User: The target is a cation transporter from Paracoccaceae.

Target sequence: MTDEELLAGLAACRIAHHIPGRLRVKLGATSSQAMPGLAEAAALLDRLRAIQGVKAVTVNKLARSSTVEYDPAILAPEGWEDVMQGRQTGAAEELLARFGKTR

Starting minibinder: NNMSPGRMMLALAFAIVAAVYAALKLLELKGGMSREQIAENLANLEKEPDADDYETIREAKKML

Predicted complex (target, then binder):
């Protein structure tokens, strides 16, 4: 998957709600041409669910949204916001390390 | 194939929405939502609606 495809997908997204332990994001009405295939999306979702501290990732198809439930004692809430906004902070780097880690 | 730190950040941010993308892609392949799926998603949406969800809620109730 190319950086252009990732950027296009993210430009369509926004944080709808975020409290410690629960992050909800929405996918807007952008073109799906730049989106990855189903298998690539499923693999990325599986990696997100595998992060230590992530409790659940659920979808609302009517709202075009996903909700990440996580343990804020393990994963700092600000890290999620920093990642979504492209800010390279310590909290974001901790999430990235866990996301890229293989066990 | 080699992920730089910046690309890893993009991939994680996208993974947060990947479930939505996968579910919507599956709906395209299946031709839409069943009545049961509409009811389940509506009930979950009504627990914490956004300002722009109320039209979606209203339309979904008509489909039941």
């Amino acid at each position: 998957m190319t950086d252009e495809e990732l950027l296009a997908g993210l430009a369509a997204c926004r944080i709808a709600h975020h409290i410690p332990g629960r992050l909800r994001v929405k996918l807007g009405a952008t073109s799906s041409q730049a989106m990855p295939g189903l298998a690539e999306a499923a693999a990325l979702l599986d990696r997100l669910r595998a992060i230590q501290g992530v409790k659940a990732v659920t979808v609302n198809k009517l709202a075009r949204s996903s909700t990440v439930e996580y343990d804020p004692a393990i994963l700092a809430p600000e890290g999620w916001e920093d990642v979504m906004q492209g800010r390279q902070t310590g909290a974001a780097e901790e999430l990235l390390a866990r996301f890229g880690k293989t066990r | 194939n080699n992920m730089s730190p910046g690309r890893m950040m993009l991939a994680l941010a996208f993974a947060i929405v990947a479930a939505v993308y996968a579910a919507l892609k599956l709906l395209e392949l299946k031709g839409g939502m069943s009545r049961e799926q509409i009811a389940e998603n509506l009930a979950n949406l009504e627990k914490e609606p956004d300002a722009d969800d109320y039209e979606t809620i209203r339309e979904a109730k008509k489909m039941l």

Advisor: All structures and binding effects discussed here are inferred by computation, not observed.

User: What does Ala13Lys+Glu48Asp do to the starting binder?

Advisor: Predicted affinity holds steady, so the start remains the baseline. In the first helix, Lys13 keeps alanine's contact with target Leu10 and adds a hydrogen bond to the target's Met84 backbone. Loop residue Asp48 pairs with target Arg24 as well as Arg22, for no net benefit.

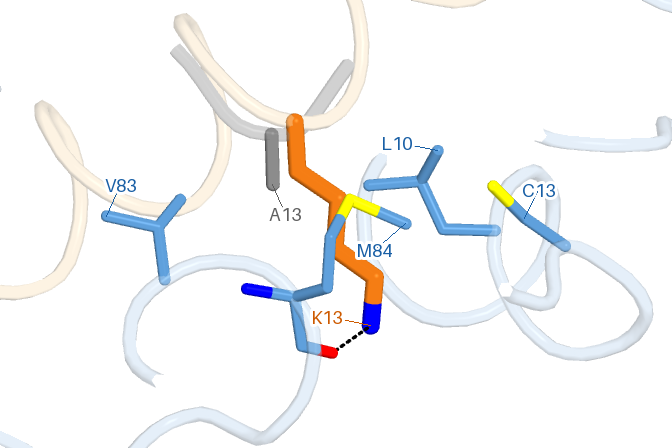
Ala13Lys beside target Leu10 and Met84, with the old side chain gray, the new one orange and target residues blue. Each close-up shows one of several predicted models, with close polar atoms joined by dashes; only those that persist from model to model count as bonds in the text.

User: What about Leu12Ile+Asp53Ile?

Advisor: This variant is predicted to bind worse. Binder Leu12 normally nestles among target Val83, Leu95, Leu96 and Phe99, while Asp53, in the binder's third helix, forms salt bridges with target Arg24 and Lys26. Losing that charge may hurt, but there is no reliable structure to check.

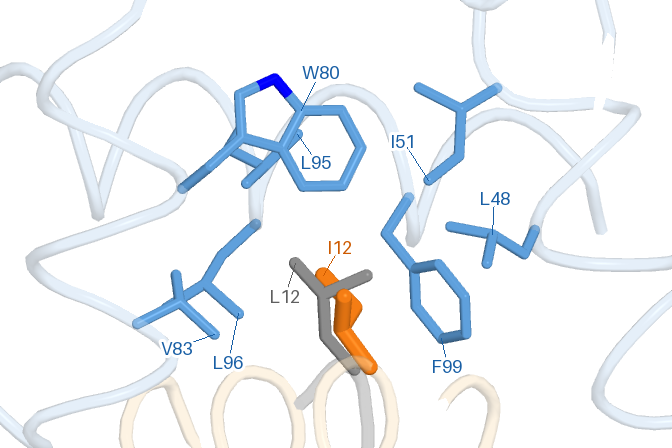
Leu12Ile among target Val83, Leu95, Leu96 and Phe99.

User: And Leu10Phe+Ala60Trp?

Advisor: Predicted affinity falls. In the baseline, Leu10 lies against target Asp3, Leu6 and Leu7, and Ala60 against target Leu62. Either aromatic replacement could crowd its site, though the variant's placement is uncertain.

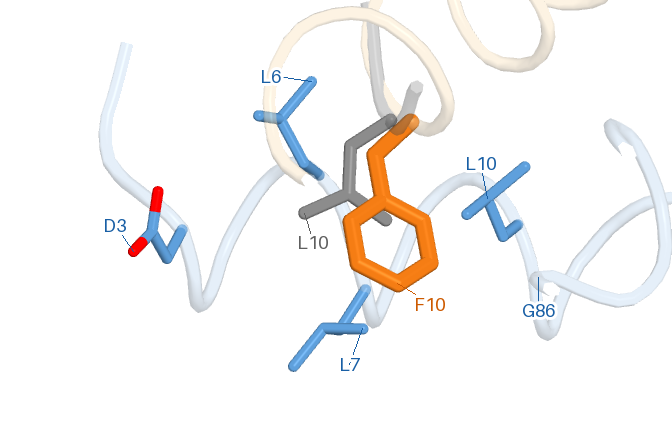
Leu10Phe near target Asp3, Leu6 and Leu7.

User: How does Glu48Tyr fare?

Advisor: The predicted effect is neutral. Tyrosine trades the salt bridge with target Arg22 for packing against it, and its backbone hydrogen-bonds to target Arg24. A negative charge seems optional here.

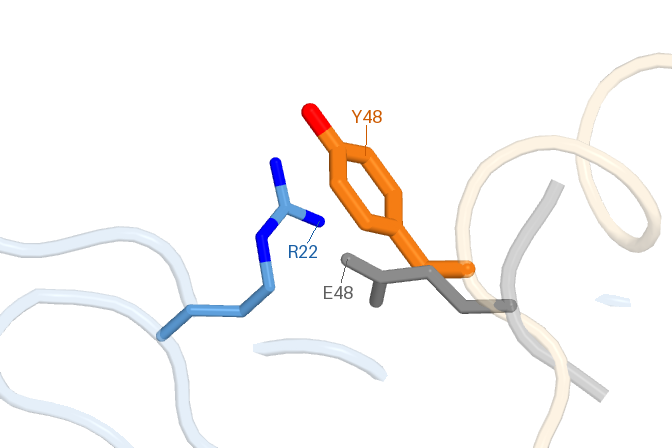
Glu48Tyr beside target Arg22.

User: What about Ile38Leu, in the second helix?

Advisor: It is predicted to bind about as well. Isoleucine only grazes target Leu62; leucine meets it more fully, apparently to little advantage.

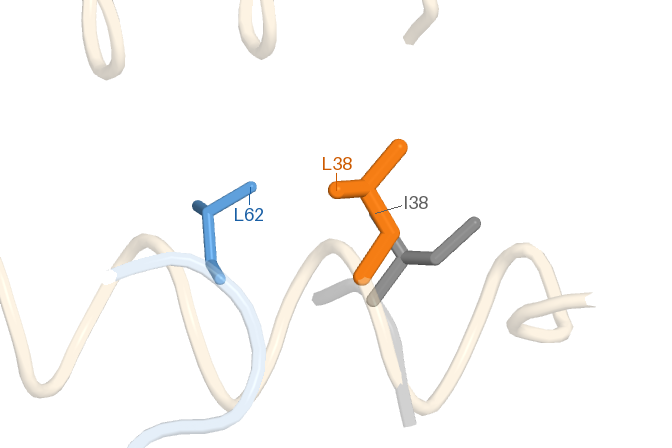
Ile38Leu beside target Leu62.

User: And Ala11Arg?

Advisor: Predicted affinity hardly moves. Alanine lightly brushes target Leu6, Leu44 and Phe99, whereas arginine forms a salt bridge with target Glu40. The cost of pulling water off both charges may cancel their attraction.

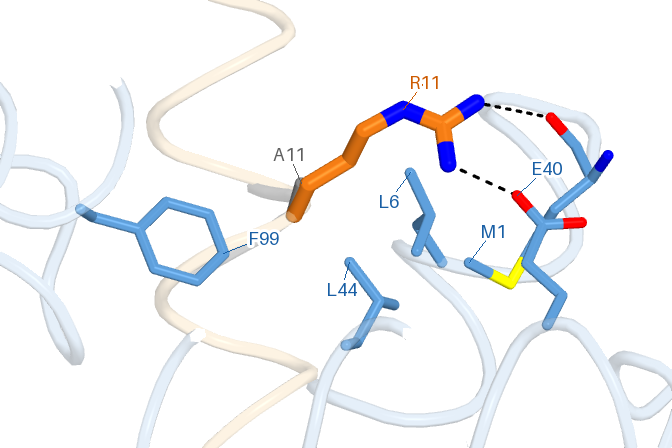
Ala11Arg with target Leu6, Glu40, Leu44 and Phe99.

User: What happens with Phe14Val+Leu42Phe?

Advisor: The pair is disfavored by the calculation. Binder Phe14 originally covers target Met1, Leu6, Gly9, Pro36 and Leu44, while binder Leu42 scarcely reaches target Leu62. With no dependable model of the variant, the contacts cannot say which change hurts.

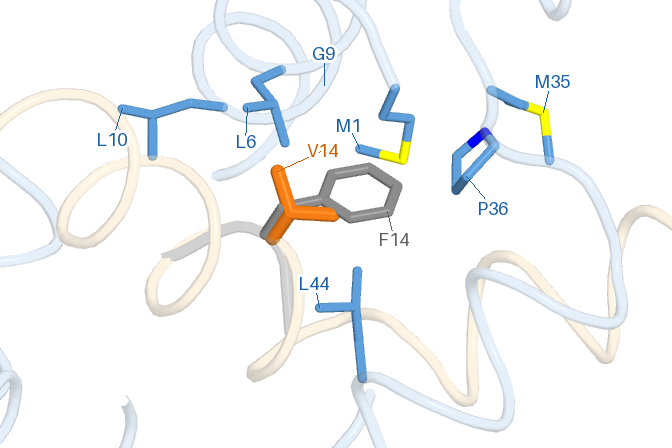
Phe14Val facing target Leu6, Gly9, Pro36 and Leu44.

User: How about Leu12Met?

Advisor: The calculation has no clear preference. Methionine keeps leucine's hydrophobic partners and also reaches target Trp80, suggesting that this pocket accepts either nonpolar chain.

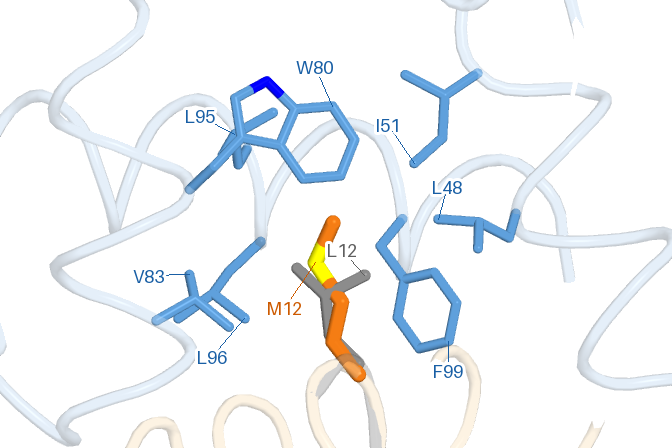
Leu12Met among target Trp80, Val83, Leu96 and Phe99.

User: What does Asp53Gln do?

Advisor: It makes binding less likely, by the model. No trustworthy structure emerges, but neutral glutamine cannot reproduce aspartate's salt bridges to target Arg24 and Lys26. That suggests the charge matters, which also fits the earlier variant containing Asp53Ile.

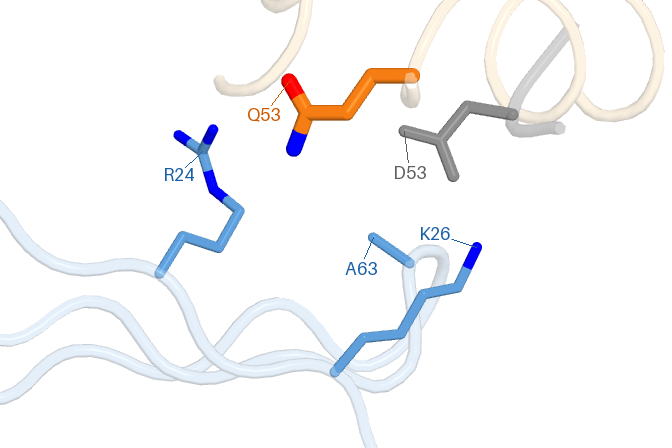
Asp53Gln near target Arg24 and Lys26.

User: And Lys25Gly+Leu45Glu?

Advisor: The predicted effect is negative. In the baseline, Lys25 skims target Leu38, and Leu45 rests on target Asn60 and Ala63. Glycine may loosen the first helix, or glutamate may sit poorly in a packed site; the new arrangement is too uncertain to tell.

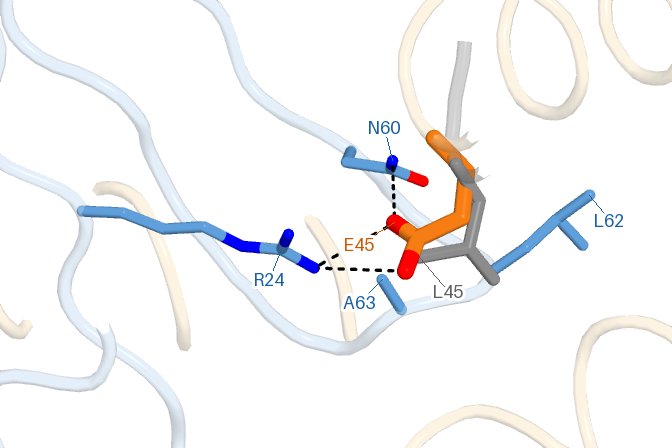
Leu45Glu near target Asn60, Leu62 and Ala63.

User: What about Met9Ile+Ala15Val?

Advisor: Predicted affinity drops. Binder Met9 normally touches target Val83, Gly86, Gln88 and Leu96, and binder Ala15 fits against target Leu44, Leu48 and Phe99. Both replacements branch near the backbone, which might strain the helix or its fit, though the complex cannot be modelled reliably.

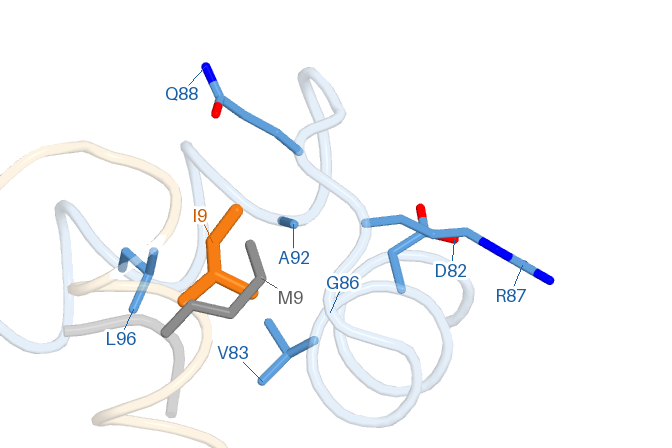
Met9Ile beside target Val83, Gln88 and Leu96.

User: How does Phe14Ala compare?

Advisor: It is about as likely to bind, by the model. Alanine gives up the ring's broad packing and only brushes target Leu6 and Leu44. The contacts do not explain this tolerance, but lost bulk alone seems not to account for the Phe14Val+Leu42Phe result.

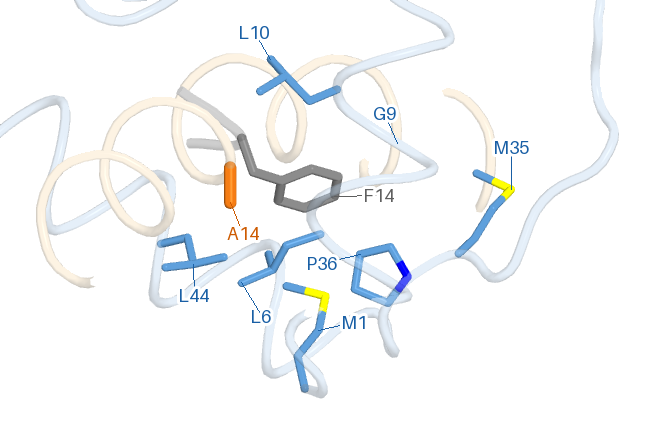
Phe14Ala facing target Leu6, Pro36 and Leu44.

User: And Ile16Ala+Leu27Asp?

Advisor: Predicted affinity stays level. Ala16 keeps target Val25 and the backbone hydrogen bond to target Ser66, but loses target Leu23, Trp80 and Met84. Asp27 adds a salt bridge to target Lys61, which leucine merely touches. The changes may offset each other, or both may matter little.

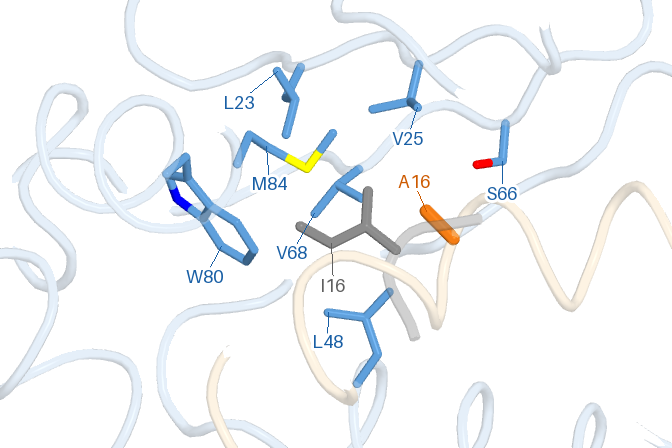
Ile16Ala among target Leu23, Val25, Trp80 and Met84.

User: What does Ala11Ile do?

Advisor: The predicted effect is negligible, and the start is still the baseline. Isoleucine firms up alanine's faint contact with target Phe99. Since arginine is also neutral, this position looks permissive.

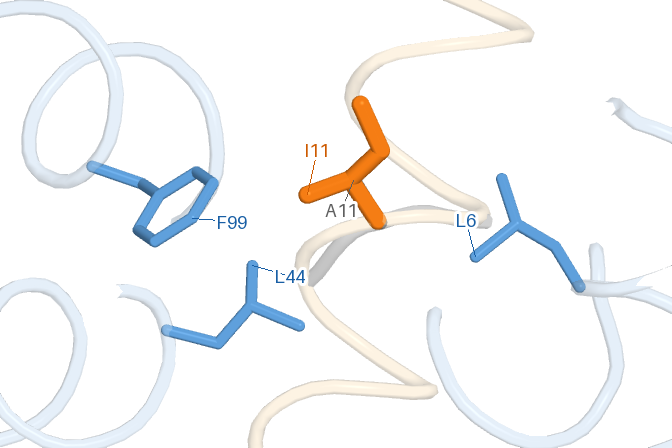
Ala11Ile near target Leu6, Leu44 and Phe99.

User: And Ala22Val?

Advisor: Predicted affinity rises sharply, and this variant becomes the baseline. Alanine, late in the first helix, hardly reaches target Leu38 and Ala41. Valine settles against both and against target Ala42, so its extra methyl groups probably fill a nonpolar gap. Elsewhere, binder Ala13 gains contact with target Met84, and binder Val17 with target Leu27.

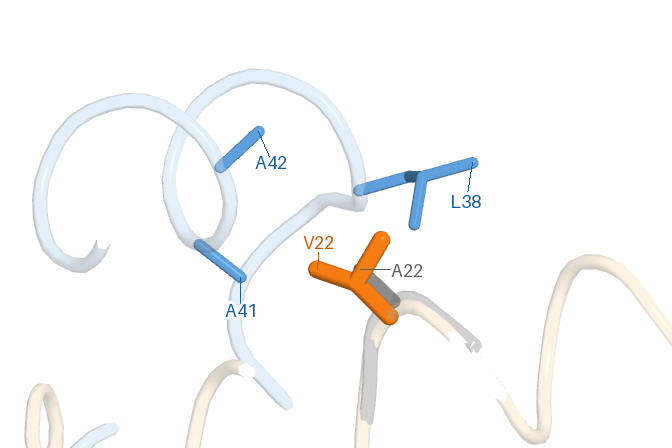
Ala22Val beside target Leu38, Ala41 and Ala42.

User: What about Arg7Thr+Gln37Ser?

Advisor: The pair is predicted to bind better, and both changes join Val22 in the baseline. Arg7 has a salt bridge to target Asp3 and a hydrogen bond to the target's Met1 backbone; the shorter Thr7 simply hydrogen-bonds to that aspartate. Ser37 grazes target Lys61, where glutamine has no lasting contact. Neither change can be credited alone.

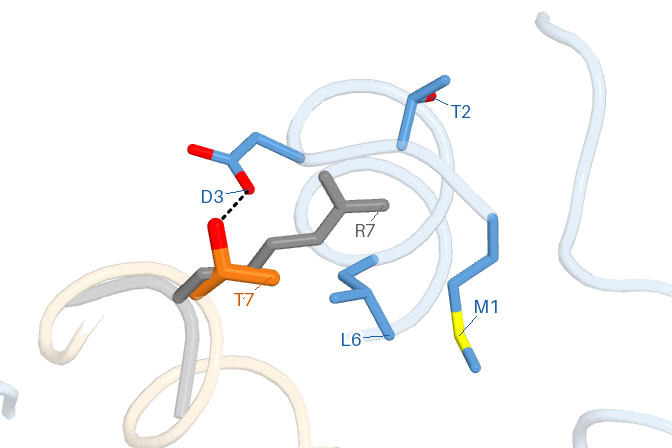
Arg7Thr near target Met1 and Asp3.

User: How does Asn1Ser+Ile16Pro fare?

Advisor: It is favored by the calculation and becomes the baseline. Binder position 1 makes no stable contact either way. Pro16 keeps target Val25 and the backbone hydrogen bond to target Ser66, while exchanging target Leu23, Trp80 and Met84 for Leu48 and Val68. Proline usually disrupts helices, but its compact ring may suit this spot, though its contribution is not isolated.

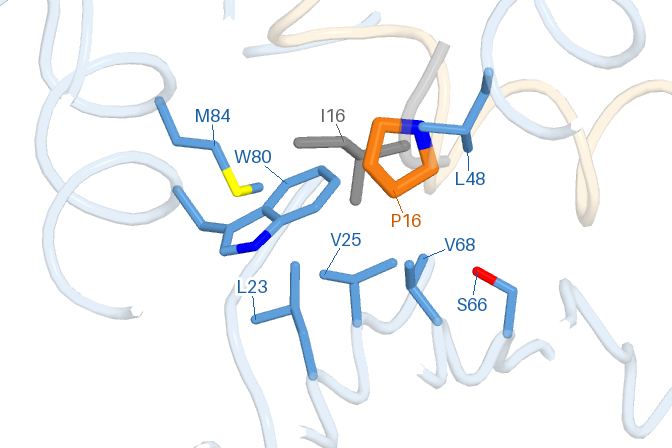
Ile16Pro among target Val25, Leu48, Ser66 and Val68.

User: And Phe14Tyr+Met33Arg?

Advisor: Predicted affinity falls steeply, so the baseline stands. Tyr14 keeps most of phenylalanine's partners, swapping target Met35 for Met1. In the binder's loop, Arg33 loses methionine's packing against target Lys61 and Leu62. That loss, repulsion from the lysine, or a hydroxyl in nonpolar surroundings could each be responsible.

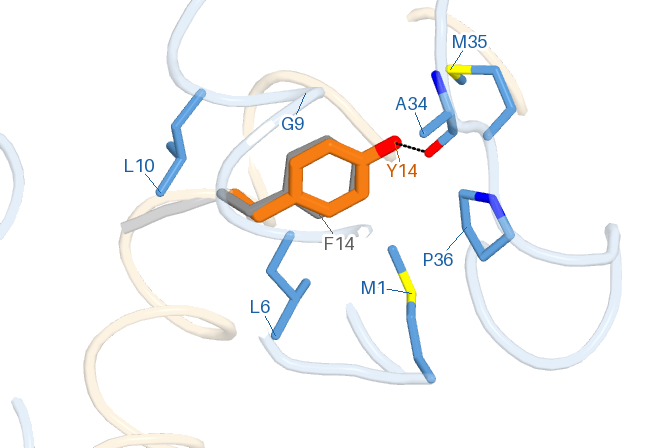
Phe14Tyr facing target Met1, Leu6, Met35 and Pro36.

User: Which design is best overall?

Advisor: The one carrying Asn1Ser+Arg7Thr+Ile16Pro+Ala22Val+Gln37Ser, which is predicted to bind far better than the start and has a confidently modelled interface.

Final sequence: SNMSPGTMMLALAFAPVAAVYVALKLLELKGGMSRESIAENLANLEKEPDADDYETIREAKKML

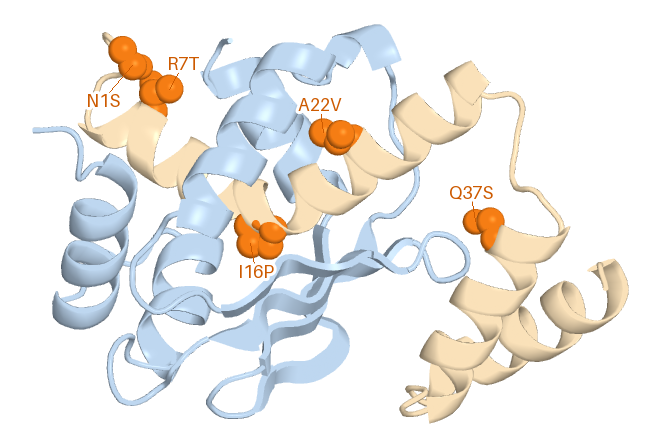
The final complex, with the target pale blue, the binder pale orange and side chains that differ from the start as orange spheres.

User: What does this target want from a binder?

Advisor: The predictions favor a largely nonpolar first helix. They place leucine or methionine at binder position 12 against target Val83 and Phe99, and small residues at 15, 18 and 19 along the target's Ala41 to Leu48 stretch. The clearest single gain is valine at 22, against target Leu38, Ala41 and Ala42. Threonine at 7 and proline at 16 are favored too, each alongside its companion change.

Beyond that helix, the favored design keeps binder Met33 against target Lys61 and Leu62, and a negative charge at 53 facing target Arg24 and Lys26. Binder positions 11, 38 and 48 tolerate the alternatives tried.

The predictions argue against neutralizing binder Asp53 and, strongly, against Phe14Tyr+Met33Arg. On paired evidence only, they also discourage aromatic bulk at binder positions 10, 42 and 60, branching near the backbone at 9, 12, 14 and 15, and glycine at 25 with glutamate at 45.